The target is a bacterial spermidine synthase, an enzyme of polyamine synthesis. Its site combines one face of a helix with a neighboring strand and the end of the chain, and the binder is a nanobody (VHH).

Target sequence: MEAQMFNYHCWLGVTEPALLQPQCQRLLCSSGFTIINFTEHYFTPYGYTALWLLAESHAALHTFPEQQRSYLELSSCVESLYLRFRQQLLAEDSLRLLE

Starting nanobody: QVQLQESGGGLVQPGGSLRLSCAASGSSVSNYDIGWYRQDPGKGRELVALIESDGTTAYAGSVKGRFTISRDNAKNTVYLEMSSLKPEDTAVYYCNAEGGKNGNYGLQFWGQGTQVTVSS

Backbone model:
């Protein structure tokens, strides 16, 4: 069986980790991903990185408050979860998906 | 900026087939991730099929094996071949273009929709 990966990334208008982390985690869970492990780091003077190890691959969040935007990426080997994530992200007003 | 026009919807019996078309103008479909969404009245839009700018396709579990998305760059058109149609496939189908790997993710363009009705 040949491995298939589905990859998505976007920019978000929210930069506050206290808002972003729980909303991104909720989106992953509601899309059906199983979170295996989670790690995060707060940078000085600013910036935050979160990484989710998923049973289905990974997600990452990087904030750039100096640029007023944050980077979110998802890699998944499970097609249906990937599509559900993209669908739900598009509808998620609290993350303010940037144009 | 891309403009999208759907066509090919209609009334079909259960088990039937339809081919939807999403004709693009103003930009090449190959610059975007193109998705087919469907919507029942009063509900959110469900992403059922996606063709990414690099040609990668993905399908929702509810349609996998029955629907096929494809792209014809020469006609600047994306198709959704729908077979083994069920009453639950009844919806307005929308074509969506989202900026692909060029850094414009989040930028959305929508067509006006085409009605698919599967009688039961």
């Amino acid at each position: 069986m040949e491995a298939q990966m589905f990859n998505y990334h976007c920019w978000l208008g929210v930069t506050e980790p206290a808002l972003l982390q729980p909303q991104c985690q909720r989106l992953l869970c509601s899309s059906g991903f199983t979170i295996i492990n989670f790690t995060e780091h707060y940078f000085t003077p600013y910036g935050y990185t979160a990484l989710w190890l998923l049973a289905e691959s990974h997600a990452a969040l990087h904030t750039f408050p100096e640029q007023q935007r944050s980077y979110l990426e998802l890699s998944s080997c499970v097609e249906s979860l990937y599509l559900r994530f993209r669908q739900q992200l598009l509808a998620e007003d609290s993350l303010r998906l940037l144009e | 900026q891309v403009q999208l026009q759907e066509s090919g919807g209609g009334l079909v019996q259960p088990g039937g087939s339809l081919r939807l078309s999403c004709a693009a103008s103003g930009s090449s479909v190959s610059n975007y991730d193109i998705g087919w969404y469907r919507q029942d009245p009063g509900k959110g839009r469900e992403l059922v099929a996606l063709i990414e700018s690099d040609g990668t396709t993905a399908y929702a579990g509810s349609v996998k094996g029955r629907f096929t998305i494809s792209r014809d760059n020469a006609k600047n058109t994306v198709y959704l071949e729908m077979s083994s149609l069920k009453p639950e496939d009844t919806a307005v189908y929308y074509c969506n273009a989202e900026g692909g790997k060029n850094g414009n993710y989040g930028l959305q363009f929508w067509g006006q929709g085409t009605q698919v009705t599967v009688s039961s």

Every complex here is a computed model, and every binding outcome is a prediction drawn from such models. Residues are numbered sequentially along each chain, without an antibody numbering scheme.

In the starting design, our first baseline, binder D33, E52 and E98 all form salt bridges with R86 on the target helix. Nearby, binder L47 and L50 lie against target L83, while binder Y37, Q108 and W110 gather around target L90. CDR2 also covers target F6 and E79, and CDR3 reaches the strand at target Y8, H9 and C10. Each variant makes substitutions in the binder and is compared with the baseline, the best design so far.

We begin with E52->A and Y105->G, which greatly reduce predicted binding. In the baseline, E52 pairs with target R86 and hydrogen-bonds to target Y82, while Y105 lies across target Y8, H9 and C10. Alanine has no charged group and glycine no side chain, so either loss could matter. The variant has no reliable modeled position from which to read new contacts.

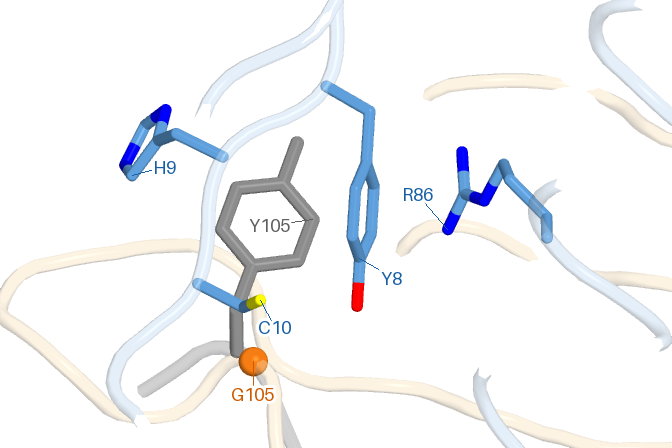
Y105->G near target Y8, H9, C10 and R86, overlaid on the earlier pose, with the old side chain gray, the new residue orange and target residues blue. These views use one predicted model apiece and draw its polar contacts as dashes; a bond that most other predictions lack is treated as absent in the text.

Next, D33->T, Y59->S and Y105->N together are expected to hurt badly. Threonine cannot keep the salt bridge from D33 to target R86, and asparagine offers the strand less surface than tyrosine. Y59 bonds to target E79 through its backbone, which serine could in principle still do, but the new complex is too uncertain to tell.

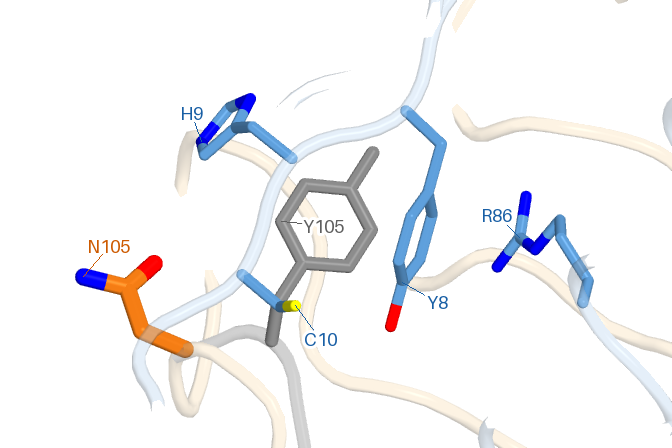
Y105->N near target Y8, H9 and C10, overlaid on the earlier pose.

With Y59->G, G106->D and L107->I, predicted binding is sharply reduced. In the baseline, G106 lightly brushes target Y8 and L97 through E99, and L107 rests on target E99. No dependable arrangement emerges for the variant. An aspartate might crowd this spot or repel target E99, while glycine at binder position 59 might loosen the backbone facing target E79.

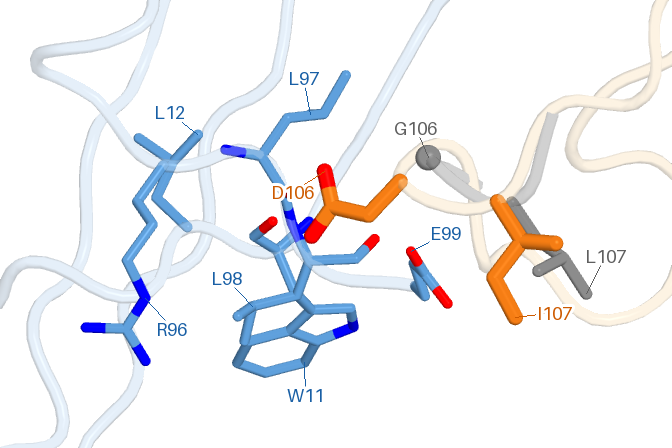
G106->D and L107->I near target L97, L98 and E99, overlaid on the earlier pose.

Combining L50->Q, Y59->R and L107->R greatly reduces predicted binding. Binder L50 ordinarily lies against target L83 and R86, where its hydrocarbon suits both a leucine and the long stem of an arginine. Polar glutamine is plausibly a poorer match. Without a trustworthy model, though, its effect cannot be separated from that of the two added arginines.

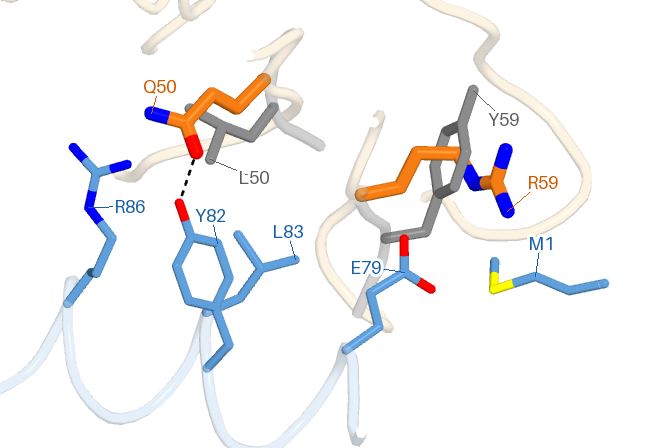
L50->Q and Y59->R with target E79, Y82, L83 and R86.

The pair L50->N and E98->R is expected to hurt severely. Binder E98 contacts and hydrogen-bonds to target Y8 and forms a salt bridge with target R86. Reversing its charge would put two arginines close together, while asparagine shortens the neighbor of target L83 and makes it polar. Both explanations are inferences, since the variant cannot be placed with confidence.

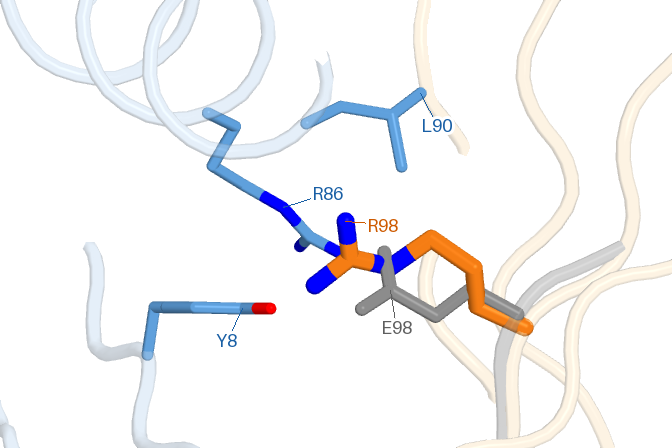
E98->R near target Y8, R86 and L90, overlaid on the earlier pose.

For D33->T, T57->F and A58->V, predicted binding is much reduced. Small A58 nestles among target F6, E79 and L83, where a branched valine may not fit, whereas T57 only grazes the target. The charge that D33 offers target R86 also disappears. The modeling settles on no clear binding geometry, leaving the cause open.

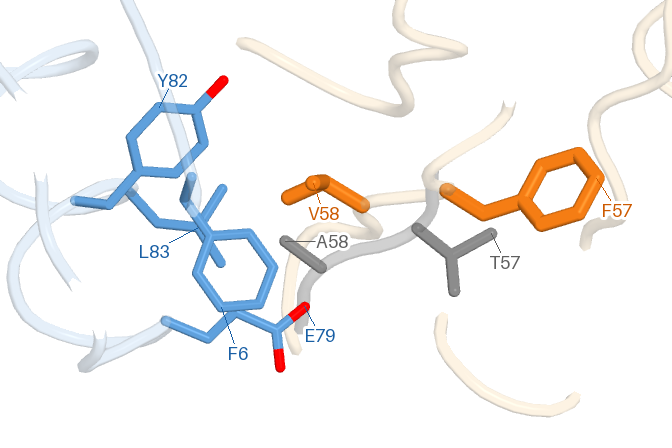
A58->V and T57->F with target F6, E79, Y82 and L83.

Now take T57->I and Y105->W: predicted binding is improved. Isoleucine, like the threonine before it, only grazes target F6 and E79. Tryptophan changes partners, leaving the tyrosine's place on target Y8, H9 and C10 to lie against target R69 and L98. A broad indole ring suits both arginine and leucine, which may explain the gain, although neither substitution is tested alone. Both enter the baseline.

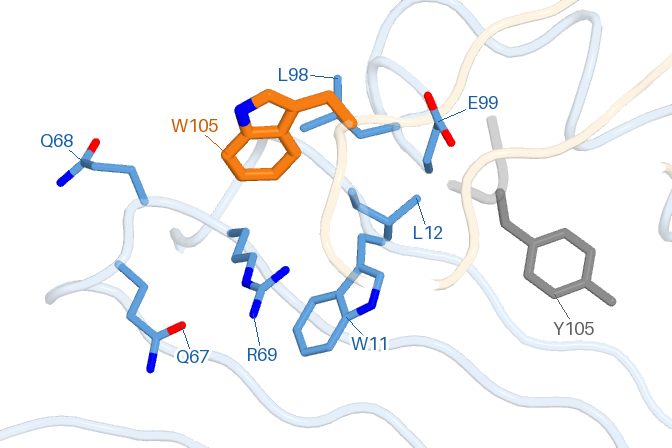
Y105->W near target W11, R69 and L98, with the old binder overlaid on the new pose.

Adding T56->F, G100->K and N104->H is expected to hurt greatly. Binder T56 sits against target F6, G100 has no lasting contact, and N104 just skims target E99. Phenylalanine may be too bulky for its spot, and replacing glycine may restrict the shape of CDR3, but there is no reliable structure to check either idea against.

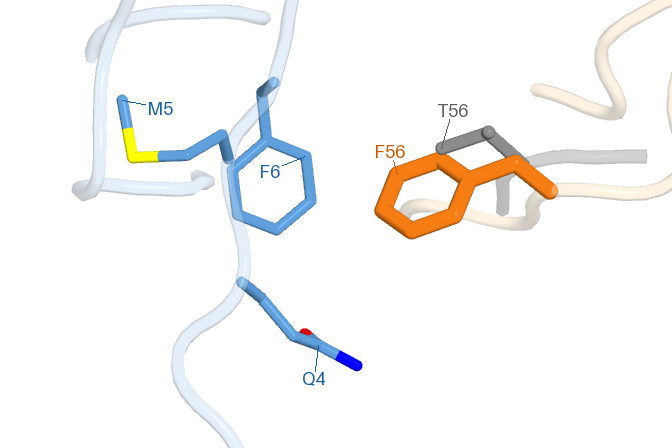
T56->F with target Q4, M5 and F6.

The variant carrying L50->N, G100->R and G103->L shows strongly reduced predicted binding. Its placement is uncertain, but it again gives up the leucine that meets target L83 and R86. The two glycines offer little direct contact, only a light touch from G103 on target R69, so any cost there may come through loop shape.

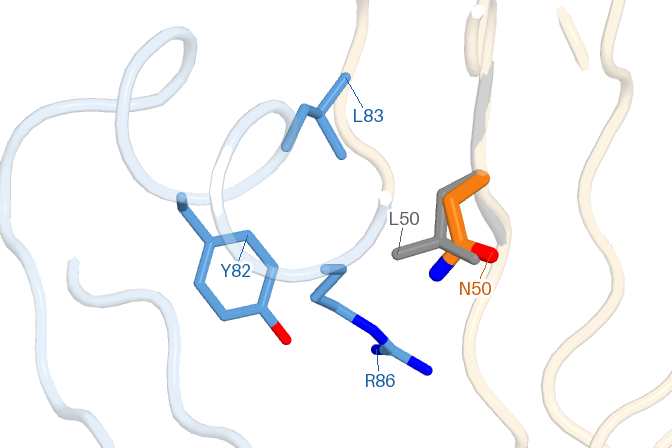
L50->N near target Y82, L83 and R86, overlaid on the earlier pose.

Predicted binding with L50->F, T56->V and L107->P is greatly reduced. Phenylalanine keeps position 50 nonpolar but may overfill the space beside target L83 and R86. Valine removes a hydroxyl near target F6, and proline constrains the backbone where L107 now only brushes target E99. No convincing complex is found to distinguish these possibilities.

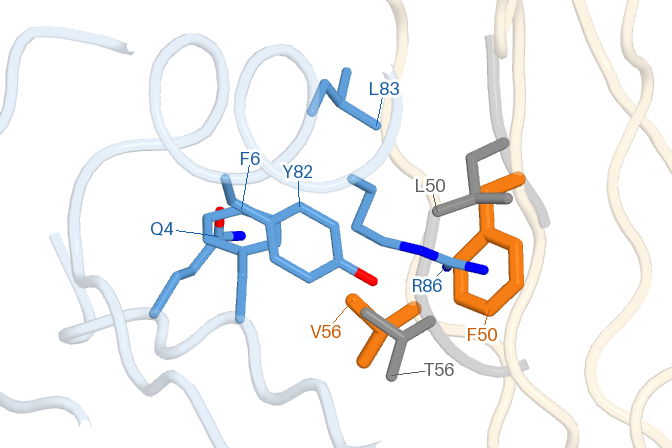
L50->F and T56->V with target F6, Y82, L83 and R86.

Together, D33->L and I57->L are expected to hurt a great deal. Leucine cannot replace the aspartate's salt bridge to target R86, whereas the other substitution exchanges similar side chains that hardly reach target F6 and E79. The lost charge is therefore the likelier cause, though the variant's own contacts cannot be read reliably.

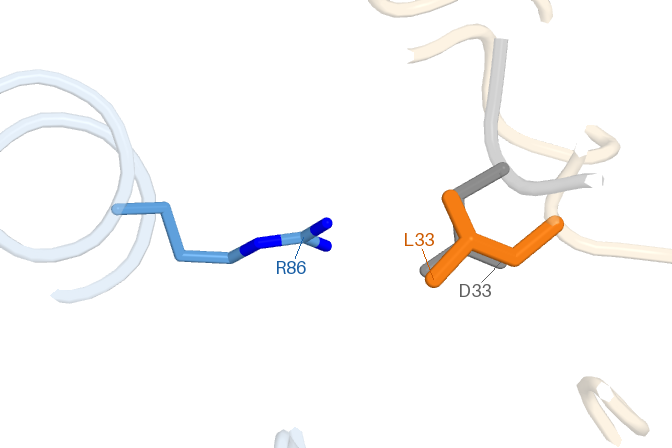
D33->L with target R86.

With N102->D, G103->R and W105->R, predicted binding is improved. Position 102, previously without a steady partner, now hydrogen-bonds through its backbone to target W11. Position 103 trades a glancing contact with target R69 for one with W11. R105 leaves the tryptophan's partners, target R69 and L98, to lie along target Y8 and C10 and hydrogen-bond to the backbone of H9.

Arginine's long stem and hydrogen-bonding tip seem well suited to this strand, even though its charge comes close to target R86. The gain belongs to the three substitutions jointly, and all are carried into the baseline alongside I57.

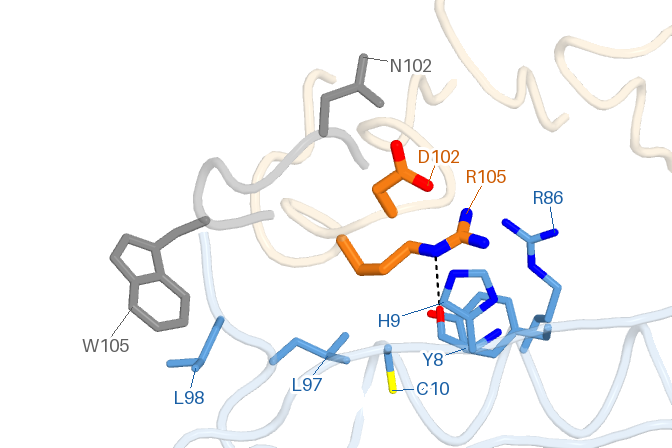
W105->R and N102->D near target Y8, H9, C10 and R86, with the old binder overlaid on the new pose.

Introducing L50->V and Q108->I sharply reduces predicted binding. I108 keeps the glutamine's contact with target L90, but V50 meets target Y82 instead of L83 and R86. Binder L47 and A58 gain contacts with target R86 and Y82, respectively. Meanwhile, binder K64 stops resting on target E79, and R105 loses target Y8 and its bond to H9. This suggests that even modest substitutions can shift the whole interface.

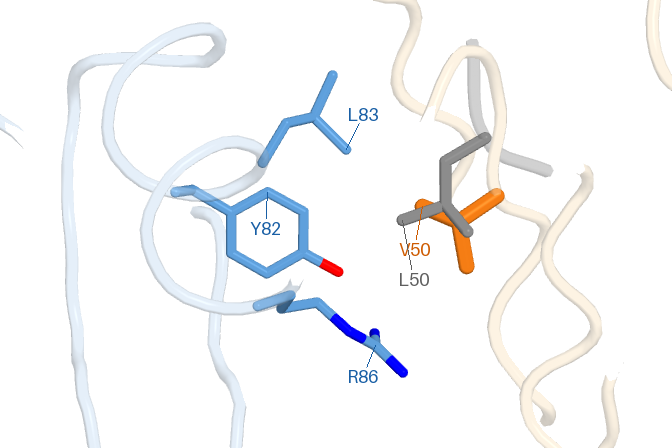
L50->V with target Y82, L83 and R86.

A variant with L50->Q and Y59->H is expected to hurt binding severely. Glutamine again puts an amide where leucine meets target L83 and R86, and histidine might disturb the backbone bond to target E79. No credible pose results. Both positions have been changed together before, also with a large loss, so their roles remain entangled.

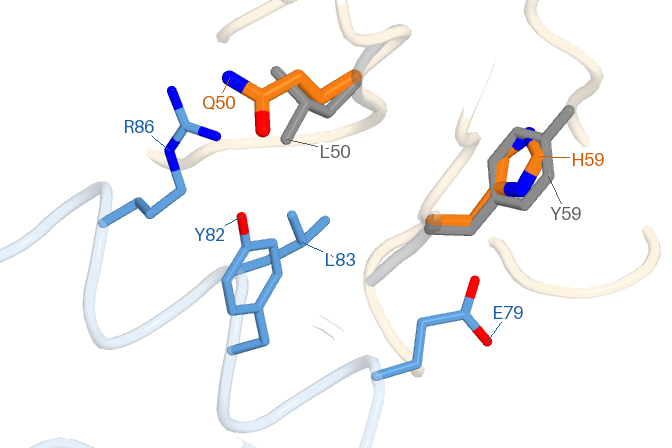
L50->Q and Y59->H near target E79, L83 and R86, overlaid on the earlier pose.

After G106->S and L107->I, predicted binding is much reduced. In this baseline, G106 forms a backbone-to-backbone hydrogen bond with target L98, but serine holds no steady contact. I107 lies more fully against target E99 than leucine does, yet binder R105 loses its hold on target Y8, H9 and C10. Glycine may permit a backbone shape that positions its neighbor, although the branching of isoleucine could also distort the loop.

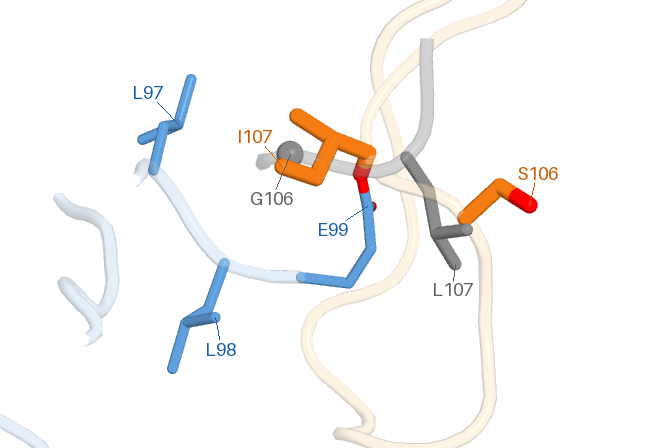
G106->S and L107->I near target L97, L98 and E99, with the old binder overlaid on the new pose.

The substitutions Y32->F, S53->V and G100->D reduce predicted binding. None of these positions has a steady target contact before or after, and binder K101 even gains one with target H9. The contacts do not explain this result, and the baseline stands.

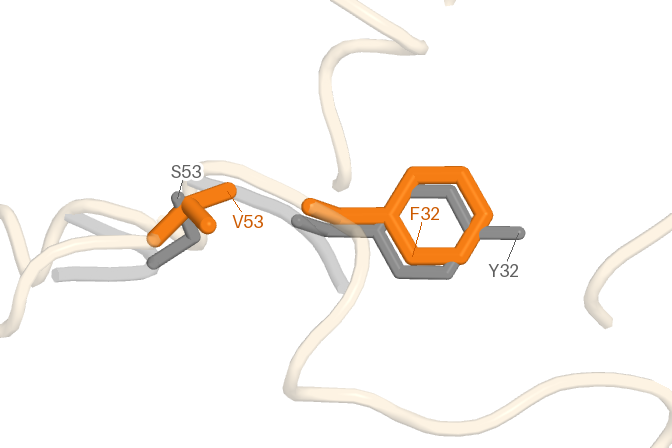
Y32->F and S53->V, with no target residue close enough to be drawn.

The best design overall carries T57->I, N102->D, G103->R and Y105->R relative to the start. Its predicted binding is greatly improved, and its interface is modeled with confidence.

Final nanobody: QVQLQESGGGLVQPGGSLRLSCAASGSSVSNYDIGWYRQDPGKGRELVALIESDGTIAYAGSVKGRFTISRDNAKNTVYLEMSSLKPEDTAVYYCNAEGGKDRNRGLQFWGQGTQVTVSS

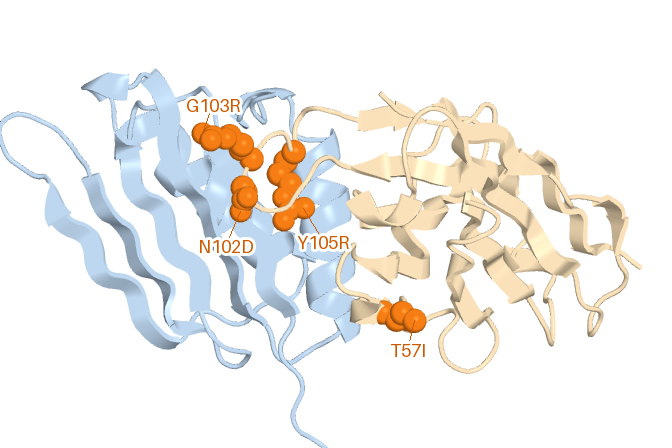
The whole final complex, with the target pale blue, the binder pale orange and side chains that differ from the start as orange spheres.

What does this target want? On the helix, the predictions favor acidic side chains at binder positions 33, 52 and 98 around target R86, with leucine at position 50 against target L83 and R86. The favored design also keeps binder T56 and a small A58 on target F6, and the backbone of Y59 on target E79. Binder L47 on target L83, K64 on target E79, and Y37, Q108 and W110 on target L90 complete this surface, though of these only Q108 is varied.

Along the strand and chain end, the predictions favor a CDR3 that makes backbone hydrogen bonds, from binder K101, D102 and G106 to target H9, W11 and L98. They also favor a large side chain at position 105, with arginine faring best in the company of D102 and R103.

They disfavor removing or reversing the acidic charges, making position 50 polar, smaller or bulkier, shrinking position 105, and replacing G106. Because every variant combines substitutions, these preferences are inferred from recurring patterns, and none is established for a single residue alone.